Engineer: The target is human protein Hikeshi (HIKESHI).

Target sequence: MFGCLVAGRLVQTAAQQVAEDKFVFDLPDYESINHVVVFMLGTIPFPEGMGGSVYFSYPDSNGMPVWQLLGFVTNGKPSAIFKISGLKSGEGSQHPFGAMNIVRTPSVAQIGISVELLDSMAQQTPVGNAAVSSVDSFTQFTQKMLDNFYNFASSFAVSQAQMTPSPSEMFIPANVVLKWYENFQRRLAQNPLFW

Starting minibinder: SPIQEEFEKLMERAEYHFEWAEKYYELGDKEYALMYFEFAARIFRKAAELAKKNNDPESYKEAIEYAEEAQKYAEEIQKELEK

Predicted structure:
Amino acid sequence: MFGCLVAGRLVQTAAQQVAEDKFVFDLPDYESINHVVVFMLGTIPFPEGMGGSVYFSYPDSNGMPVWQLLGFVTNGKPSAIFKISGLKSGEGSQHPFGAMNIVRTPSVAQIGISVELLDSMAQQTPVGNAAVSSVDSFTQFTQKMLDNFYNFASSFAVSQAQMTPSPSEMFIPANVVLKWYENFQRRLAQNPLFW
Amino acid sequence: SPIQEEFEKLMERAEYHFEWAEKYYELGDKEYALMYFEFAARIFRKAAELAKKNNDPESYKEAIEYAEEAQKYAEEIQKELEK
Repeated sequence: MFGCLVAGRLVQTAAQQVAEDKFVFDLPDYESINHVVVFMLGTIPFPEGMGGSVYFSYPDSNGMPVWQLLGFVTNGKPSAIFKISGLKSGEGSQHPFGAMNIVRTPSVAQIGISVELLDSMAQQTPVGNAAVSSVDSFTQFTQKMLDNFYNFASSFAVSQAQMTPSPSEMFIPANVVLKWYENFQRRLAQNPLFW
Repeated sequence: SPIQEEFEKLMERAEYHFEWAEKYYELGDKEYALMYFEFAARIFRKAAELAKKNNDPESYKEAIEYAEEAQKYAEEIQKELEK
């Protein structure tokens, strides 16, 4: 139902469902993360009158979870980018993920999504320093992700003279990566929301 | 009184959403601006209902006027999104 994306990492689409209406993504090495994207997967919308409250959780100095409301996703706003770099020492807020079955290591934070009534969501106040301009920030985030992918993939490019005789290895011609990059940039410039 | 305290908390929450709606609009996030104006209108209307139950017509009028303002902004943003 939901996806979670961090720049330079694989997209997560397999949330841990901790209740019928609650979903969790693990964020290992969270101290290196500045932004997170939360979005709805597929074509199945929230039920009418409902949406998702999005929380960020990290362990405090005692190892206890600190939950902060980042914001929301709804059928009218199905994806959002949240800044988490300024939240890692912030104050906790009330949240629906209390004593639920949470397994945690000290370096792993979590994104929690609680499916709730819009009336209940309206009574909550997100932390202000998580706010990000969705159009400009998404474009910048996507450009950085594309640059990272291109630089990473190009570092593995080999000439035919350098190819090994191992039959189990697969190689990507470097021009394929460039073509993908240019095509994706062009599509993004034409429609920043094509994703 | 407990009822007046609840009214004031509702007004404060709705005003907070209203301010964030304005901030998101300035940042170019019309979808979030719309959502937060609608949230503000919902909470202002709850405050108005509480004021009505408490026979407080001045608080009722104040809350309804804010709810209508928030709803007007939401409707204008909705039209912008449909273009």

Analyst: All structures and binding outcomes here are computed predictions, not measurements.

Engineer: Does Y32I, in the binder's second helix, bring about stronger binding than the starting design has?

Analyst: No, predicted binding weakens. Y32 hydrogen-bonds to the backbone of target F72 and rests against target K77 and A80. Isoleucine lacks both the hydroxyl and the ring's reach, which may be why this variant cannot be placed reliably. The starting design remains our template.

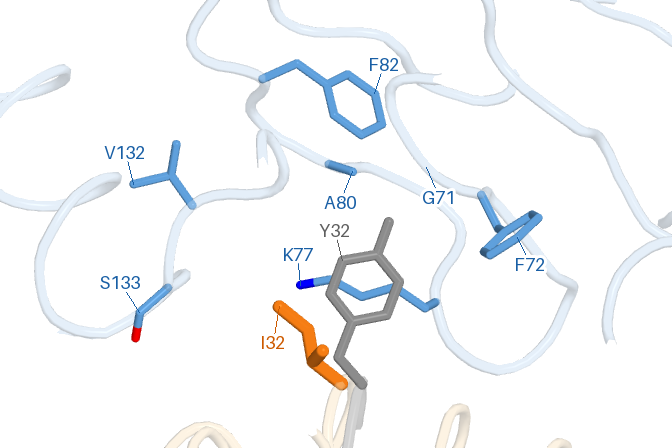
Y32I near target F72, K77 and A80, with the old side chain gray, the new one orange and target residues blue. In every panel, a dashed line is a polar contact in that particular model; the text goes by what most predictions agree on, which may be fewer bonds.

Engineer: Can you tell me whether Y16T, in the first helix, together with Y32W improves or worsens binding?

Analyst: The pair is predicted to worsen it, so the template stays. Y16 lies against target T125 and hydrogen-bonds to the P126 backbone. Threonine may be too short there, and tryptophan too bulky at 32, but no dependable pose emerges and neither mutation can be blamed alone.

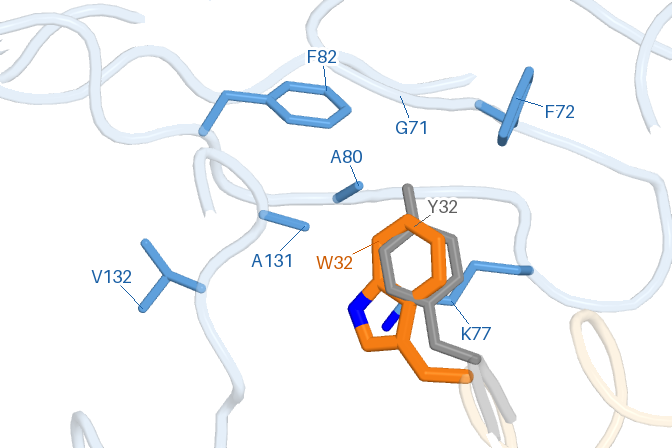
Y32W beside target F72, K77, A80 and F82.

Engineer: Is binding worse or better with W20F in the first helix and M35L in the second?

Analyst: Far better, by prediction, and this variant becomes the template. The ring at 20 trades target A131 for P126 and G128, while binder H17 gains contact with target T125. L35 meets target F72 and T74, as methionine did. The smaller ring may suit that loop, or the less flexible leucine may fit more snugly, but their effects aren't separated.

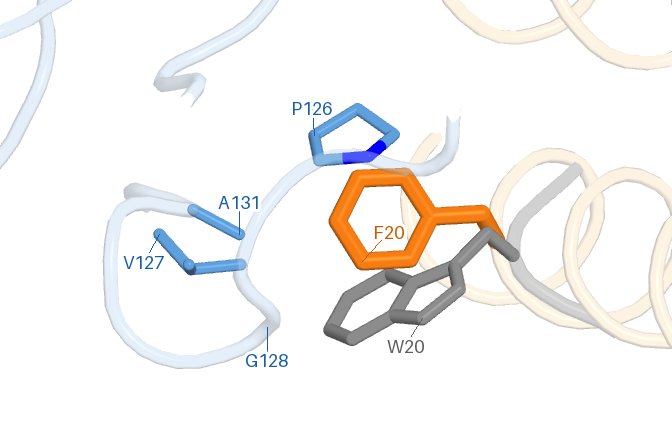
W20F with target P126, V127, G128 and A131.

Engineer: Does Y32D make this a better binder?

Analyst: No, a far worse one in the predictions, so Y32 stays. Aspartate forms a salt bridge with target K77 but gives up the F72 backbone hydrogen bond and the packing against F72, A80 and F82. The binder shifts, and its Y16 and F20 lose contacts with target P126. A charge pair apparently cannot replace a well-seated tyrosine.

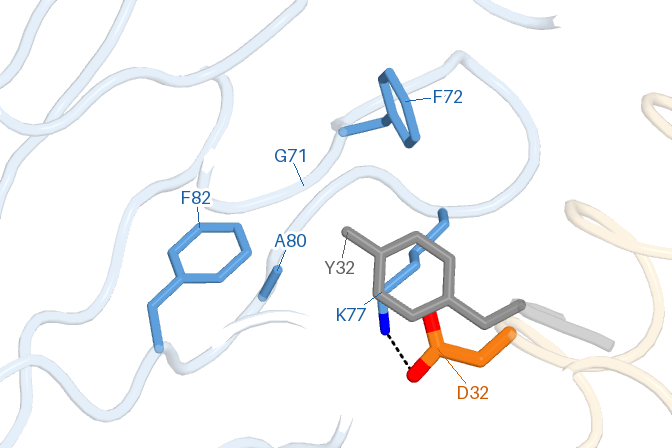
Y32D among target F72, K77, A80 and F82.

Engineer: Does K23L, in the first helix, give stronger binding than the template?

Analyst: No, modelled binding weakens, and the mutation is dropped. K23 has no lasting target contact, and leucine only grazes target A131. The backbone of binder G28 even gains a hydrogen bond to target S134, so the contacts don't explain the loss.

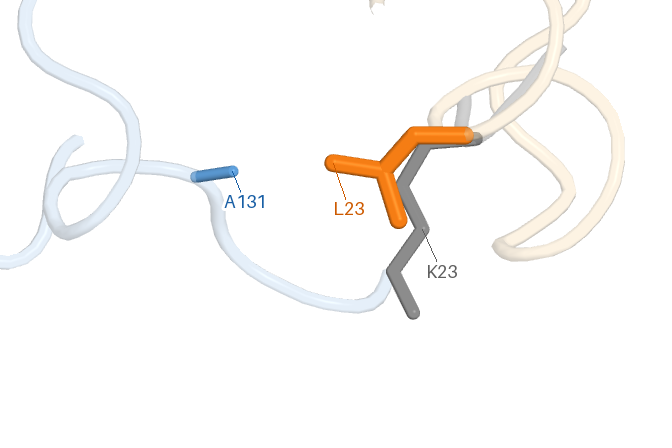
K23L near target A131.

Engineer: Can you tell me whether L27A, late in the first helix, improves or worsens binding?

Analyst: Neither; the prediction looks neutral, and the template keeps L27. Leucine contacts target S133, whereas alanine contacts S134. Binder Y24, G28 and D29 gain hydrogen bonds, while Y16, H17 and F20 lose contacts along the target's T125 to G128 stretch. These changes may cancel.

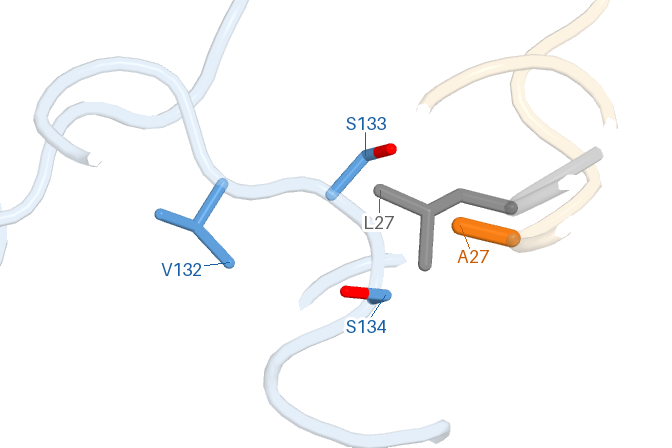
L27A alongside target V132, S133 and S134.

Engineer: Is binding worse or better with F20I?

Analyst: Neither; computed binding is about unchanged, so F20 stays. Phenylalanine touches target P126 and G128, while isoleucine finds no consistent partner. New packing elsewhere, including binder R42 against target L118 and A122, may compensate. A ring at 20 seems dispensable in this template.

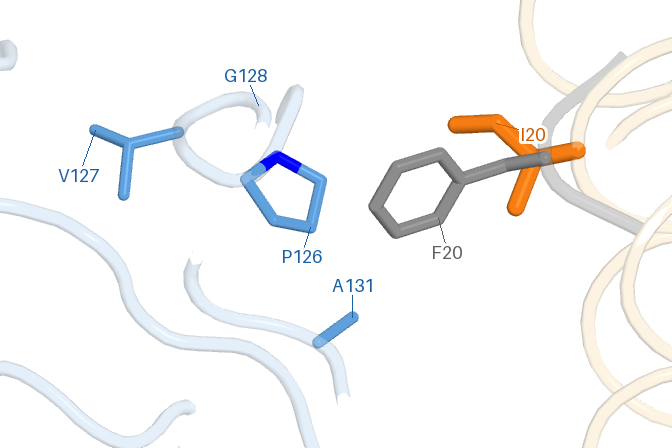
F20I facing target P126, V127, G128 and A131.

Engineer: Do Y16W and L27W together make this a better binder?

Analyst: Yes, slightly, according to the predictions, and both join the template. W16 exchanges tyrosine's hydrogen bonds to the target backbone for packing on P126, while keeping T125. W27 spreads across target A131, V132 and S133, where leucine reached only S133. Broad rings plausibly suit this loop, though binder H17, F20 and Y24 lose some packing, and neither mutation earns the credit alone.

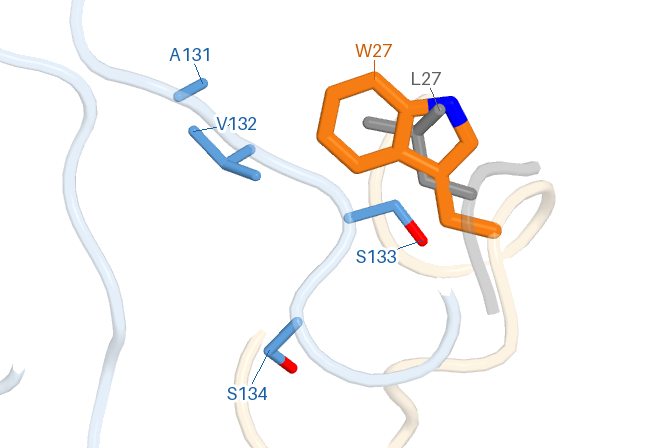
L27W next to target A131, V132, S133 and S134.

Engineer: Do H17I and Y24F in the first helix, D29H in the following loop and K46Q in the second helix strengthen binding?

Analyst: No, predicted binding weakens sharply, with no trustworthy pose, and the template stands. H17 hydrogen-bonds to the backbone of target A122 and Q124, which isoleucine's side chain cannot do. D29 pairs with target K77 and hydrogen-bonds to S134, and histidine removes its negative charge. Binder Y24 and K46 merely brush the target, so H17I and D29H are likelier causes, though unproven.

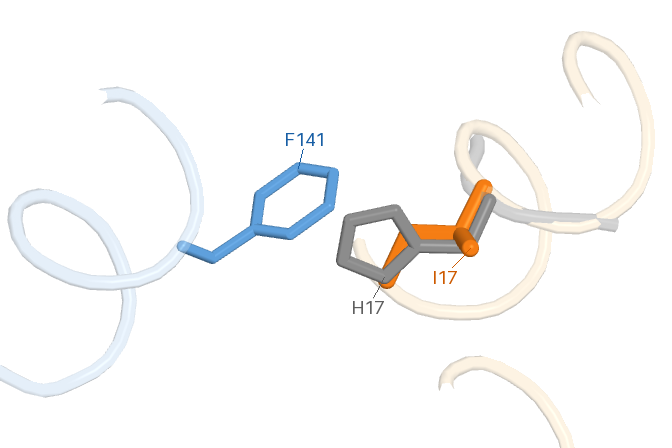
H17I with target F141, the old binder superimposed on the new pose.

Engineer: Can you tell me whether F20W and K23R, with K30E and I43V in the second helix, improve or worsen binding?

Analyst: They are predicted to improve it, giving a new template. W20 touches target G128 and A131, just as F20 did in the preceding template. V43 keeps target A122 but releases Q123, and binder positions 23 and 30 have no stable contact before or after. Binder H17 gains packing on target T125, and R42 on target A122. The smaller valine might make room for R42, but no mutation is isolated.

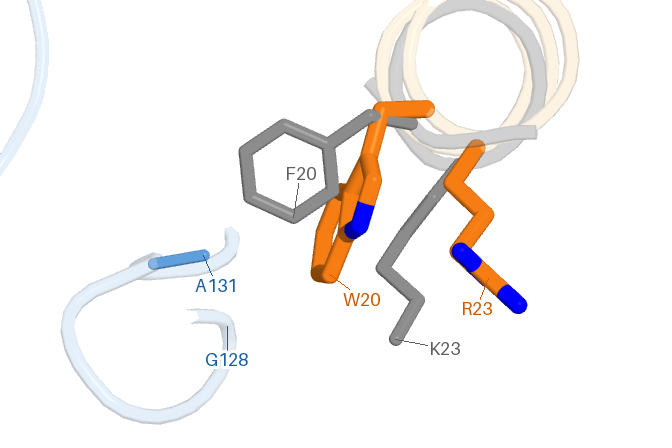
F20W and K23R with target G128 and A131.

Engineer: Is binding worse or better with E31S in the second helix and I64K in the third?

Analyst: Neither; it is expected to stay about the same, and the template is kept. E31 lies against target G76 and K77, and serine retains K77, suggesting that the negative charge isn't essential. Neither side chain at binder position 64 engages the target.

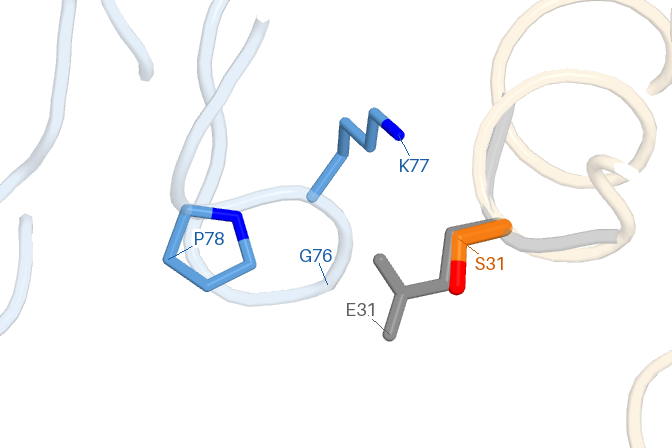
E31S by target G76, K77 and P78.

Engineer: Does E26D, in the first helix, make this a better binder?

Analyst: No, it's predicted to be much the same, so E26 stays. The mutation shortens an acidic side chain that has no regular target contact either way. Contacts appear from binder W27 to target L193, and from binder D29 and E31 to target R187, without evident benefit.

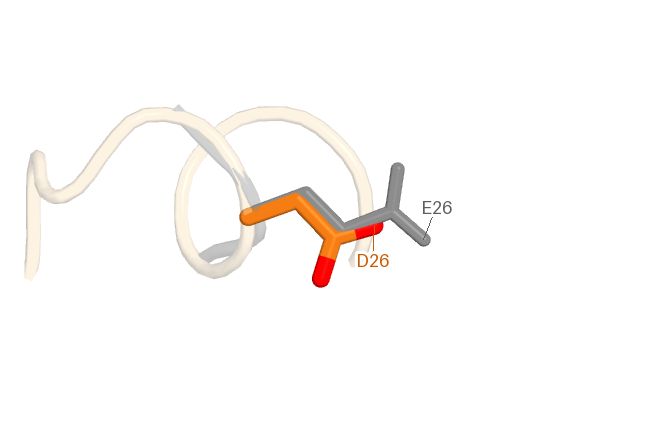
E26D, with no target residue close enough to draw.

Engineer: Do L10M and W16Y in the first helix, plus I64K, bring about stronger binding?

Analyst: No; modelled binding roughly matches the template, which we keep. Y16 holds target T125 and swaps tryptophan's packing on P126 for a hydrogen bond to its backbone, so either ring seems workable. M10 loses leucine's faint contact with target Q123, and K64 stays out of the interface.

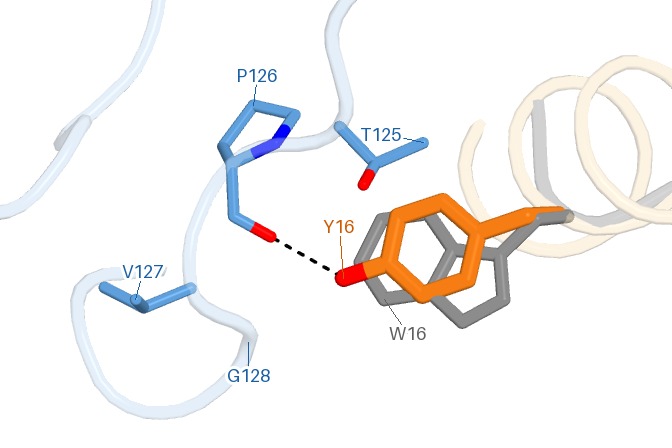
W16Y along target T125, P126, V127 and G128.

Engineer: Can you tell me whether H17N and Y32L, with R42E in the second helix, improve or worsen binding?

Analyst: They worsen predicted binding greatly and are not kept. No reliable pose emerges, so the reasons are inferred. Leucine cannot make Y32's hydrogen bond to target F72, and asparagine may miss H17's backbone partners. R42 forms a salt bridge with target D119, which glutamate would tend to repel. Any of these could contribute.

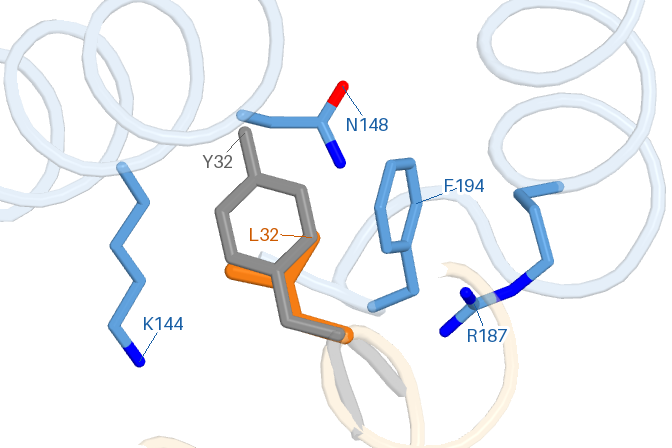
Y32L with target K144, N148, R187 and F194, the old binder superimposed on the new pose.

Engineer: Which design is best overall?

Analyst: The template carrying Y16W, K23R, L27W, K30E, M35L and I43V, with position 20 back to tryptophan. It is predicted to bind far better than the start, with a confidently modelled interface.

Final sequence: SPIQEEFEKLMERAEWHFEWAERYYEWGDEEYALLYFEFAARVFRKAAELAKKNNDPESYKEAIEYAEEAQKYAEEIQKELEK

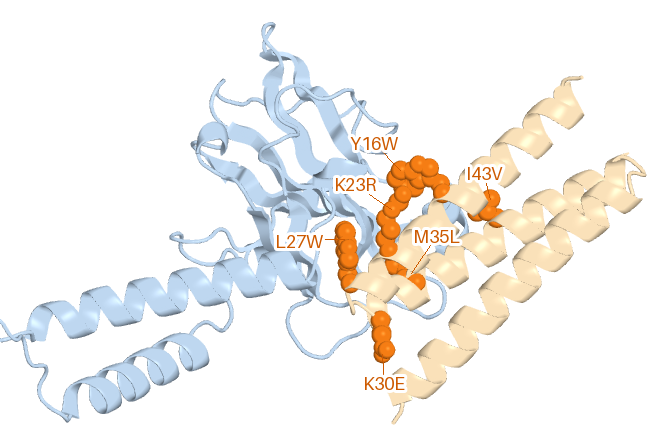
The whole final complex, with the target pale blue, the binder pale orange and side chains that differ from the start as orange spheres.

Engineer: What does this target want from a binder?

Analyst: The predictions favor hydrophobic and aromatic side chains around target F72, supplied by binder Y32, L35, Y36 and F39, with F39 and V43 covering target A122. Tyrosine at 32 has the clearest support, probably because it both packs and hydrogen-bonds to the backbone. Along the target's T125 to S133 loop, the favored design places broad rings at 16, 20 and 27, though these positions tolerate some substitution.

The predictions also favor keeping binder H17 for backbone hydrogen bonds, acidic D29 opposite target K77 and basic R42 opposite target D119, although these were only mutated in combinations. They argue against replacing Y32, stripping those polar partners or putting leucine at 23.